# Designing a minibinder against a cupin

The chemical problem at this site is its mixed character. Aromatic side chains and prolines offer nonpolar surface, but they lie among acidic residues, histidines and backbone groups that need polar partners. A binder has to cover the first kind without stranding the second.

The target is a cupin from an Acidimicrobiaceae bacterium: MKVSEKSADGPLVRRIEDSDEENWSNNDGLIVRWWTLLSKDRTPSSGLTAGIAEIPVDAVAPERGHSHDQNEIYFILEGEGTLHTKTGKKHVIKGDAIFLPGGEEHHITNTGLETLKLLYVFDTDSFDDVEYVPPCP

The starting design is an 85-residue helical minibinder: MTEEEIKEYAKRLVDIMLETGNIDDMIPVLEELKAKGVTPEQMREAAREKAKENKEHARKYKLVALAYALLVLMGDPYAVDYNTI

Backbone model:
Amino acid sequence: MKVSEKSADGPLVRRIEDSDEENWSNNDGLIVRWWTLLSKDRTPSSGLTAGIAEIPVDAVAPERGHSHDQNEIYFILEGEGTLHTKTGKKHVIKGDAIFLPGGEEHHITNTGLETLKLLYVFDTDSFDDVEYVPPCP
Amino acid sequence: MTEEEIKEYAKRLVDIMLETGNIDDMIPVLEELKAKGVTPEQMREAAREKAKENKEHARKYKLVALAYALLVLMGDPYAVDYNTI
Repeated sequence: MKVSEKSADGPLVRRIEDSDEENWSNNDGLIVRWWTLLSKDRTPSSGLTAGIAEIPVDAVAPERGHSHDQNEIYFILEGEGTLHTKTGKKHVIKGDAIFLPGGEEHHITNTGLETLKLLYVFDTDSFDDVEYVPPCP
Repeated sequence: MTEEEIKEYAKRLVDIMLETGNIDDMIPVLEELKAKGVTPEQMREAAREKAKENKEHARKYKLVALAYALLVLMGDPYAVDYNTI
């Protein structure tokens, strides 16, 4: 029985090996890769959607971010970066927890010398619920 | 364009991302949509419908809609970070 399949009520344990890598790239290289650990469309879970993301050192760093209705947390697992919001920039490092309230324009960039690795969590059942909204011009 | 035609473009864009994972490869198709006068709202709705039909790739459909909105509204599909987390 796979750890990701429904088998009984109770705690669910997930690890990166339980999910497929997803990624975006462009002609310059990898932009981001991630693994979905918890999402109601894929796992027997609800109320929270979560995964691990990795942003490489050379990823392009555009000026603006996106927003969505759901609250989100980042927790920095490795490396360091810059959190960009409408009101400014903030340096973030391993061990930092970041709360992104719904509607907040944001993005995070790798401003360190190694891969930026983070946990992300949305307060919703599934990634299907999340709609990414571009910033206002 | 009809809603069904726009949905076929959304599928075409996600198929590109599944095959190459390279956002630059989407750009010619996004420009075709813009030239045909498809609005960001029309593309967003089509992508939403496709995401319901294919939950495994729902995030890719939503990314495609974001990329199109950036192209039309900001003139640059790279105007924001694609780390959709």

All structures and binding outcomes here are computed, and none has been measured. Each trial mutates the best design so far, called the reference. Mutations made together share one outcome.

## Trial 1: L63->M, N83->D

With L63->M and N83->D, the binder is predicted to underperform the reference. Originally, L63 in helix 4 rests against target W24, and N83 in the binder's tail meets target V32 and I55. A charge may be unwelcome beside those nonpolar residues, but the mutant's placement is too uncertain to tell.

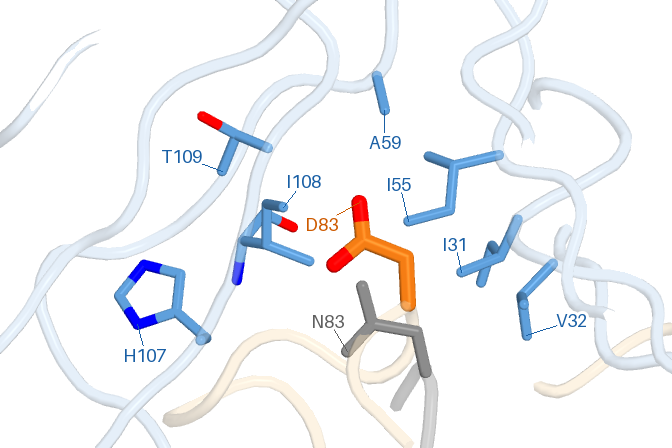
N83->D near target V32 and I55, with the old side chain gray, the new one orange and target residues blue. In every panel, a dashed line is a polar contact in that particular model; the text counts only contacts that most of the models share.

## Trial 2: L63->F, I85->Y

In terms of predicted binding, L63->F with I85->Y is neither a gain nor a loss. F63 keeps the contact with target W24. Y85 retains backbone hydrogen bonds to target H66 and Y74, while exchanging target L118 for V32, I55 and I108. Both positions appear to have room for a ring. The starting design remains the reference.

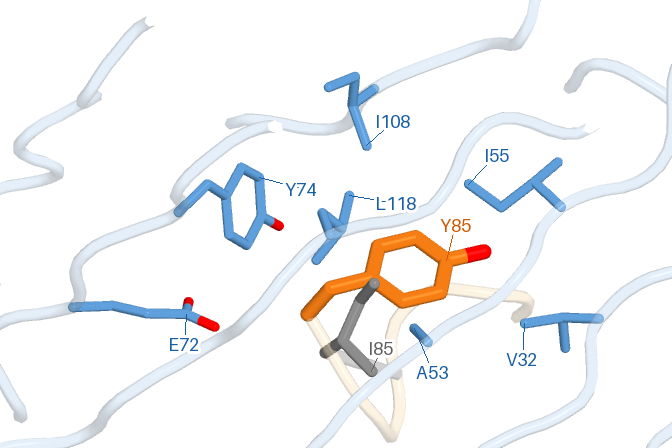
I85->Y among target V32, A53, I55, Y74 and I108.

## Trial 3: M17->W, L70->F, D81->L

Once M17->W, L70->F and D81->L are in the sequence, predicted affinity is much higher. Like methionine, W17 in helix 1 touches target W24, but it also reaches W34 and hydrogen-bonds to the N23 backbone. F70 in helix 4 settles against target P135, which leucine only grazed. In helix 5, D81 lay by target P62, R64 and H107, whereas L81 meets W24 and I31.

Better coverage of nonpolar surface plausibly explains the gain. This design becomes the reference, with its tail in a new arrangement.

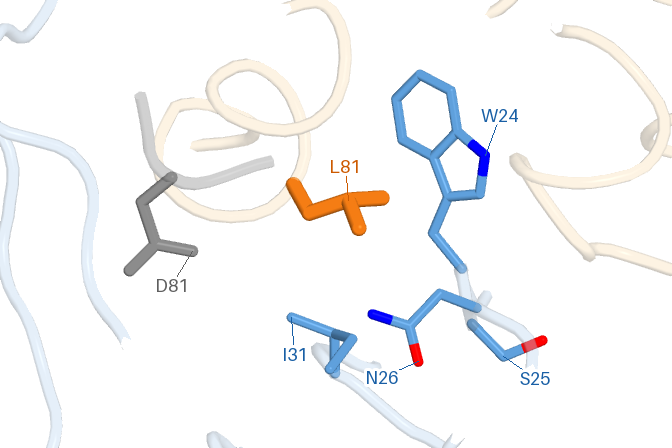
D81->L near target W24 and I31, with the old binder overlaid on the new pose.

## Trial 4: N22->L, D24->I, R48->M

The set N22->L, D24->I and R48->M impairs predicted binding. Binder N22 and D24, at the entrance to helix 2, hydrogen-bond to target N27, and R48 in helix 3 forms a salt bridge with target E131. The replacements can do neither: L22 and I24 merely touch target S25 and N27, and M48 has no lasting partner. These spots seem to need polar groups.

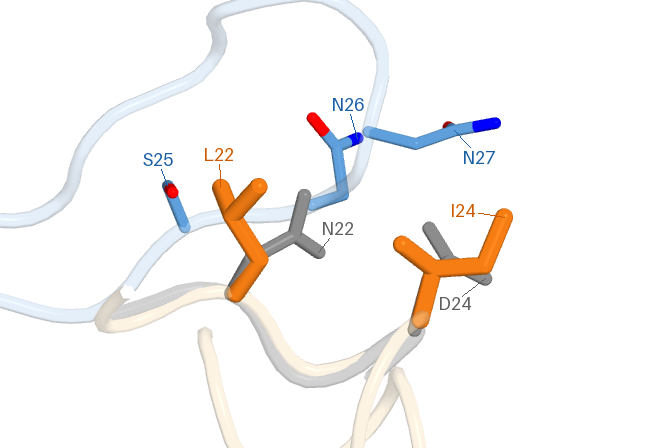
N22->L and D24->I beside target S25, N26 and N27.

## Trial 5: R59->L, L63->M, F70->Q

Predicted binding after R59->L, L63->M and F70->Q is much weaker. R59 in helix 4 hydrogen-bonds to target Y120 and Y132, while L59 only leans on F127. M63 keeps target Y132 but loses W24, and Q70 sets a polar amide against target P134 and P135. Each change could contribute.

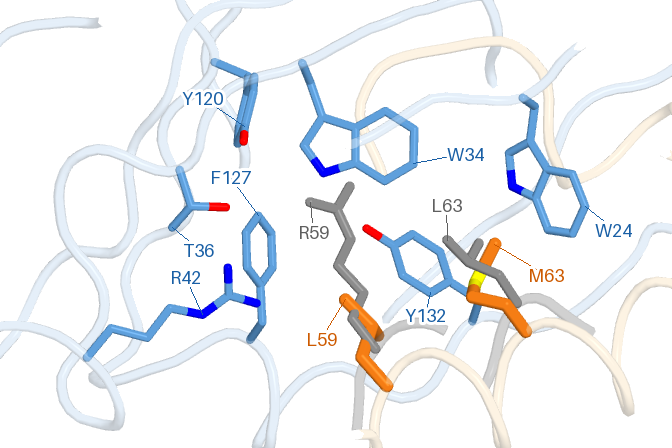
R59->L and L63->M near target W24, Y120, F127 and Y132.

## Trial 6: N83->F, T84->I

With N83->F and T84->I, the binder is expected to underperform the reference. Binder N83 now hydrogen-bonds to both the backbone and side chain of target H66. F83 abandons that residue for target Y132. T84 touched target V32 and W34, and I84 keeps only W34. The tail has probably lost a polar anchor.

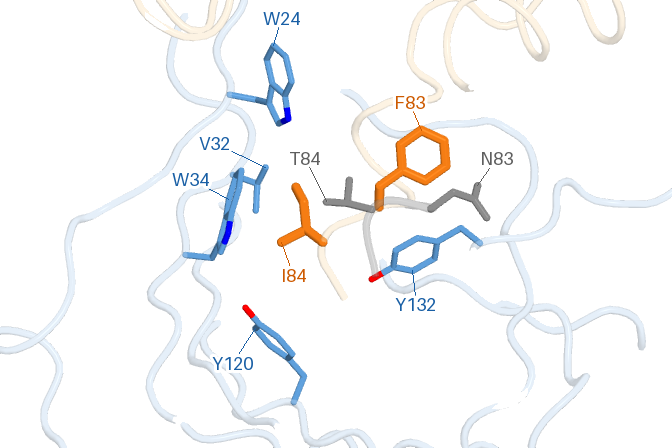
N83->F and T84->I near target V32, W34 and Y132, with the old binder overlaid on the new pose.

## Trial 7: I23->V, K60->E, D76->S

For predicted binding, I23->V, K60->E and D76->S are a large step backward. V23 in helix 2 preserves backbone pairing with target S25 and contact with W24, but loses N26. Loop residue 76 gives up only a marginal contact with target P62. The likeliest cost is in helix 4, where K60 formed a salt bridge with target E22 and E60 now puts acid beside acid.

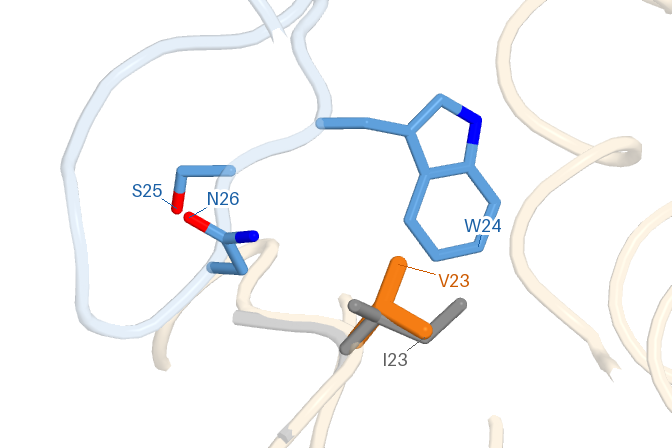
I23->V beside target W24, S25 and N26.

## Trial 8: K60->F, M74->W

Once K60->F and M74->W are in place, predicted affinity is lower. Binder M74, in helix 4, touches target P135 and P137. W74 adds target R64, C136 and a hydrogen bond to the P135 backbone. However, F60 touches target E22 without balancing its charge, and the lost salt bridge may outweigh the added contacts.

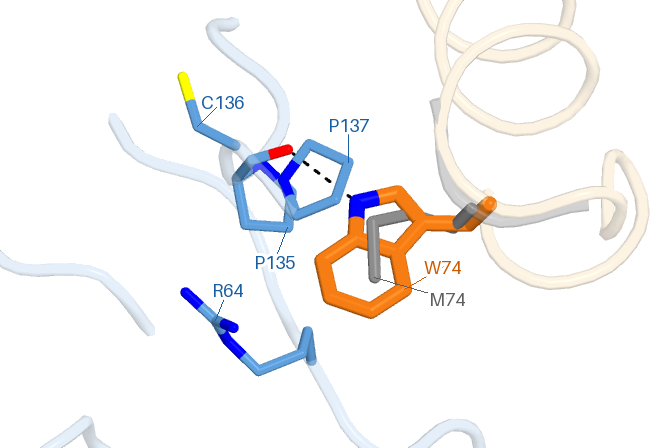
M74->W against target R64, P135, C136 and P137.

## Trial 9: A69->V, Y78->F

The pair A69->V and Y78->F impairs modelled binding. A69 in helix 4 sits against target P134, and Y78 in helix 5 against target N26. Neither replacement holds a steady contact. The added bulk or missing hydroxyl may disturb a close fit, so even conservative mutations can carry a cost.

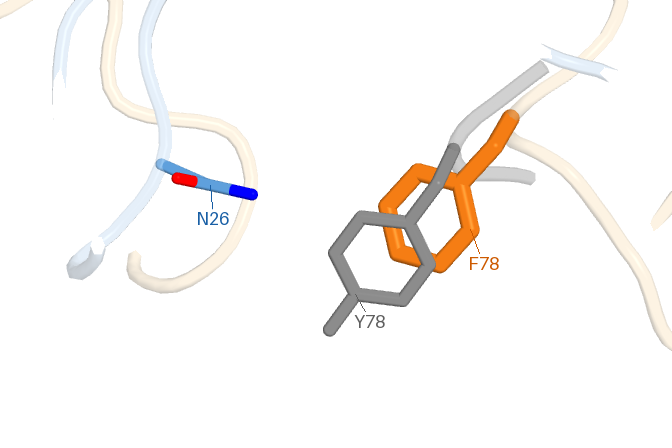
Y78->F beside target N26.

## Trial 10: V80->R, L81->I

Predicted binding after V80->R and L81->I is weaker. Both original helix 5 residues cover target W24. R80 lies instead by target P62, and I81 has no consistent partner. Binder Y82 also loses its hydrogen bond to target D58, suggesting that this segment has shifted.

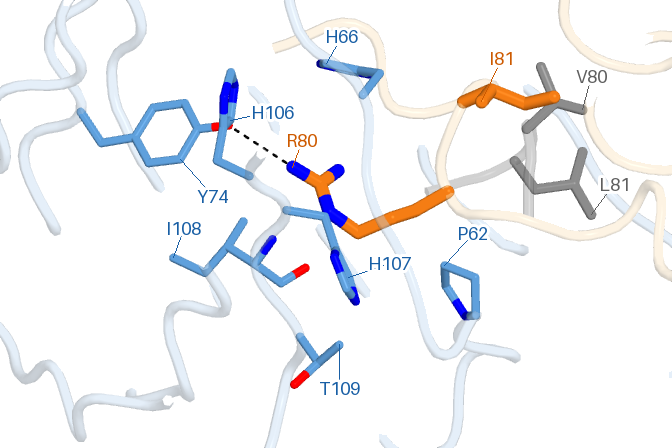
V80->R and L81->I with target P62, H66 and H107, and the old binder overlaid on the new pose.

## Trial 11: V80->M, N83->Y

With V80->M and N83->Y, the binder is predicted to fall far short of the reference. M80 still touches target W24. Y83, like F83 earlier, leaves target H66 for Y132, and binder W17 loses target N23 and W34. A ring seems a poor substitute for the hydrogen-bonding amide of N83.

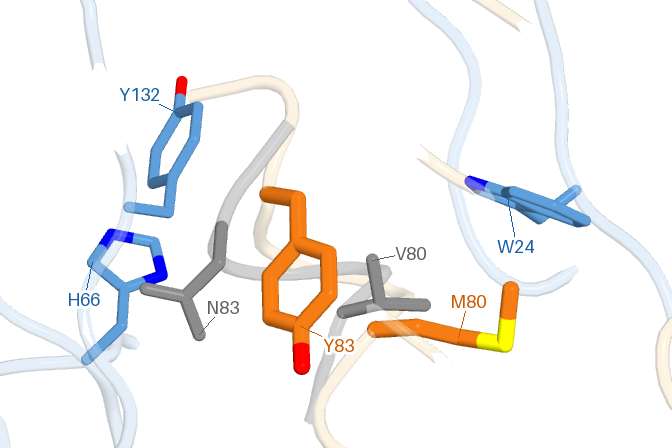
V80->M and N83->Y near target W24, H66 and Y132, with the old binder overlaid on the new pose.

## Trial 12: T84->I, I85->H

In terms of predicted binding, T84->I with I85->H is an improvement. I84 keeps threonine's contacts with target V32 and W34, adding W24 and a backbone hydrogen bond to Y132. H85 retains target A53, Y120 and the backbone bond to Y74, and gains W34 while losing L118.

Both residues plausibly suit this aromatic pocket. T84->I also appeared in trial 6, so its value may depend on its neighbors. This design becomes the reference.

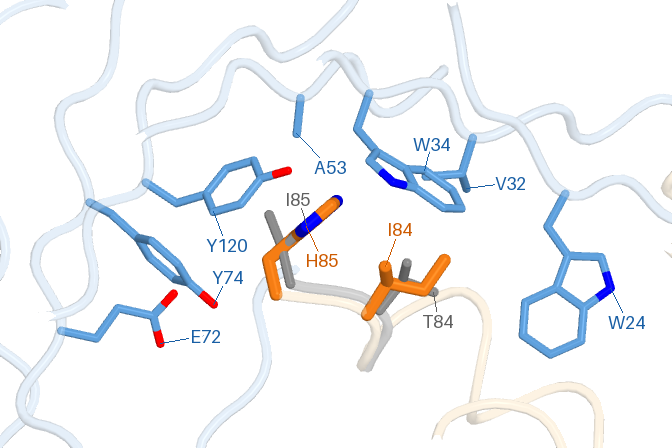
T84->I and I85->H among target W24, V32, W34, Y74 and Y120.

## Trial 13: D24->E, F70->W

Once D24->E and F70->W are introduced, expected affinity is much lower. E24 touches target N26 and N27 but lacks aspartate's hydrogen bond to the N27 backbone. W70 adds target R64 to G65 and P135, while binder M74 loses R64. The larger ring may crowd its neighbor.

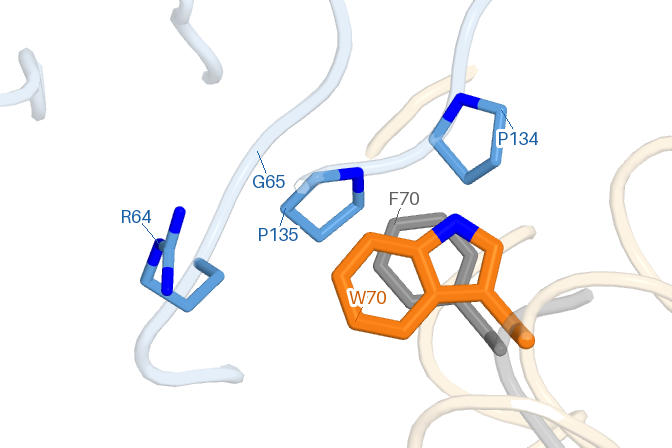
F70->W beside target R64, G65 and P135.

## Trial 14: A58->G, L66->M, A67->E

The helix 4 mutations A58->G, L66->M and A67->E severely impair predicted binding. G58 loses a faint contact with target D128, and M66 adds target V133 to Y132 and P134. E67 presses a carboxylate against target W24, which alanine only brushed. That charge is a plausible liability, as is glycine's tendency to loosen helices.

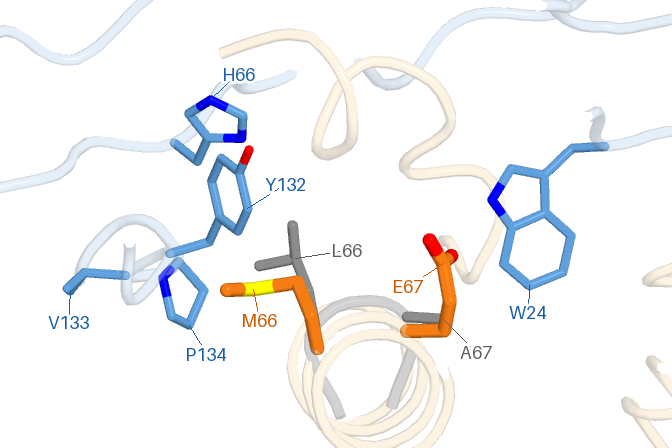
L66->M and A67->E near target W24, Y132, V133 and P134.

## Trial 15: D24->E, A58->P

Predicted binding after D24->E and A58->P is weaker. E24 again gains target N26 but loses the bond to the N27 backbone, suggesting that side-chain length matters. P58 makes fuller contact with target D128 than alanine did, although proline may strain the helix.

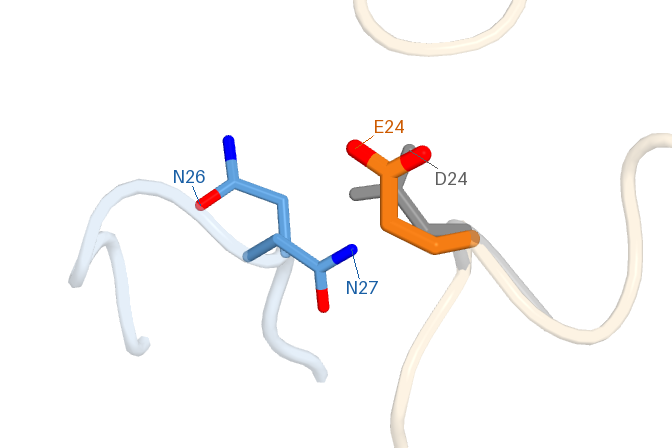
D24->E beside target N26 and N27.

## Trial 16: I23->W, K60->D

With I23->W and K60->D, the binder is expected to do far worse than the reference. W23 keeps target W24 and S25 but loses N26, and binder W17 and G21 lose hydrogen bonds, perhaps through crowding. D60 cannot form the salt bridge to target E22, a loss shared by every replacement of K60.

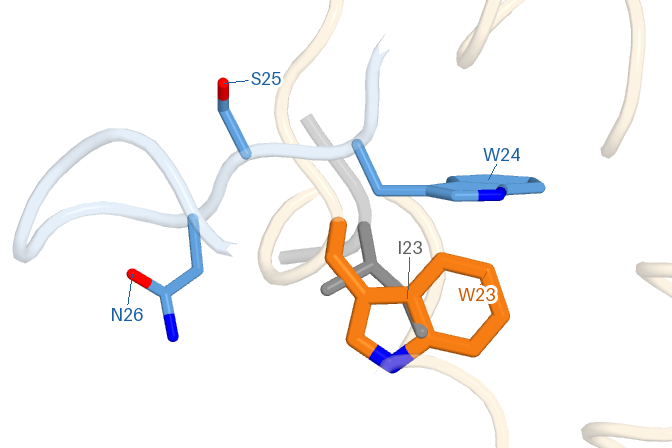
I23->W beside target W24, S25 and N26.

## Trial 17: I23->L, M26->Q, M74->F

For predicted binding, I23->L, M26->Q and M74->F are an improvement. L23 keeps target W24 and S25. It loses N26, as V23 and W23 did, so that contact appears dispensable. Q26 in helix 2 preserves methionine's contact with target W24 and adds a hydrogen bond to it. F74 covers target R64 and P135 and also reaches P137, consistent with aromatic rings fitting well against prolines. This design becomes the reference.

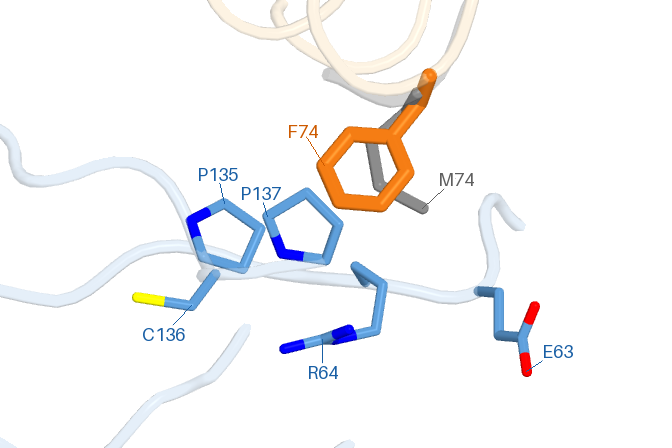
M74->F against target R64, P135 and P137.

## Trial 18: L63->E, V64->F, I84->Q

Once L63->E, V64->F and I84->Q are in the sequence, predicted affinity is much lower. E63 stays by target W24 but loses Y132, while F64 brings more bulk to valine's contact with W24. Q84 loses target V32 and the backbone bond to Y132. Polar groups at 63 and 84 probably fit these hydrophobic surroundings poorly.

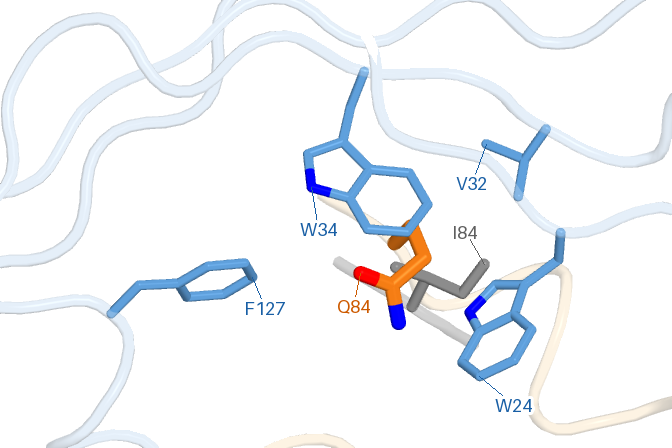
I84->Q near target W24, V32 and W34.

## Trial 19: Q26->R, L66->A

The pair Q26->R and L66->A greatly impairs predicted binding. R26 loses the hydrogen bond to target W24 and scarcely reaches it. A66 loses target P134 and only skims Y132, probably leaving a gap where leucine sat. The reference is unchanged.

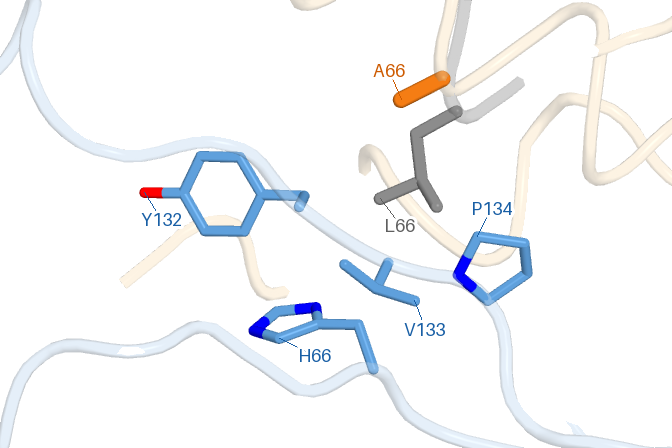
L66->A near target Y132, V133 and P134.

## What this target wants from a binder

The best design comes from trial 17 and is predicted to bind far better than the start. It carries M17->W, I23->L, M26->Q, L70->F, M74->F, D81->L, T84->I and I85->H.

Its sequence is: MTEEEIKEYAKRLVDIWLETGNLDDQIPVLEELKAKGVTPEQMREAAREKAKENKEHARKYKLVALAYAFLVLFGDPYAVLYNIH

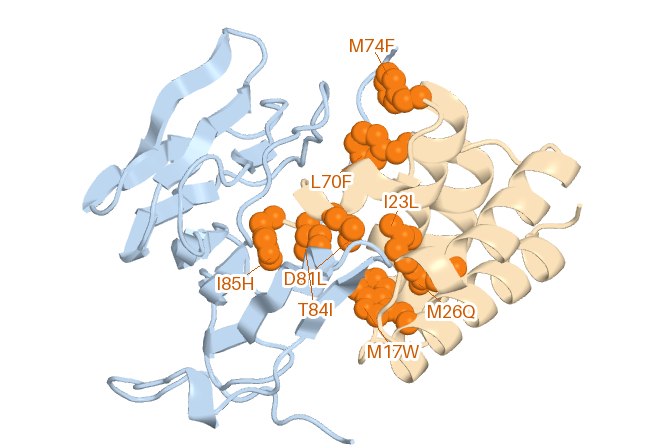
The final complex, with the target pale blue, the binder pale orange and mutated side chains as orange spheres.

The predictions favor a largely nonpolar shell around target W24, built from binder W17, L23, L63, V64, V80, L81 and I84, with Q26 supplying a hydrogen bond. Binder H85 sits among target W34, Y74 and Y120. Along the target's proline-rich end, the favored residues are binder L66, a small A69 and the aromatic F70 and F74.

They also favor keeping the polar partnerships. Binder K60 pairs with target E22, and binder R48 and K62 with target E131. Binder R59 bonds to target Y120 and Y132, binder N22 and D24 to target N27, and binder N83 to target H66.

Designs are predicted to fare worse with acids at binder positions 60, 63 or 67, rings at 83, a longer acid at 24 or a short side chain at 66. Because the mutations came in groups, these individual preferences remain inferences.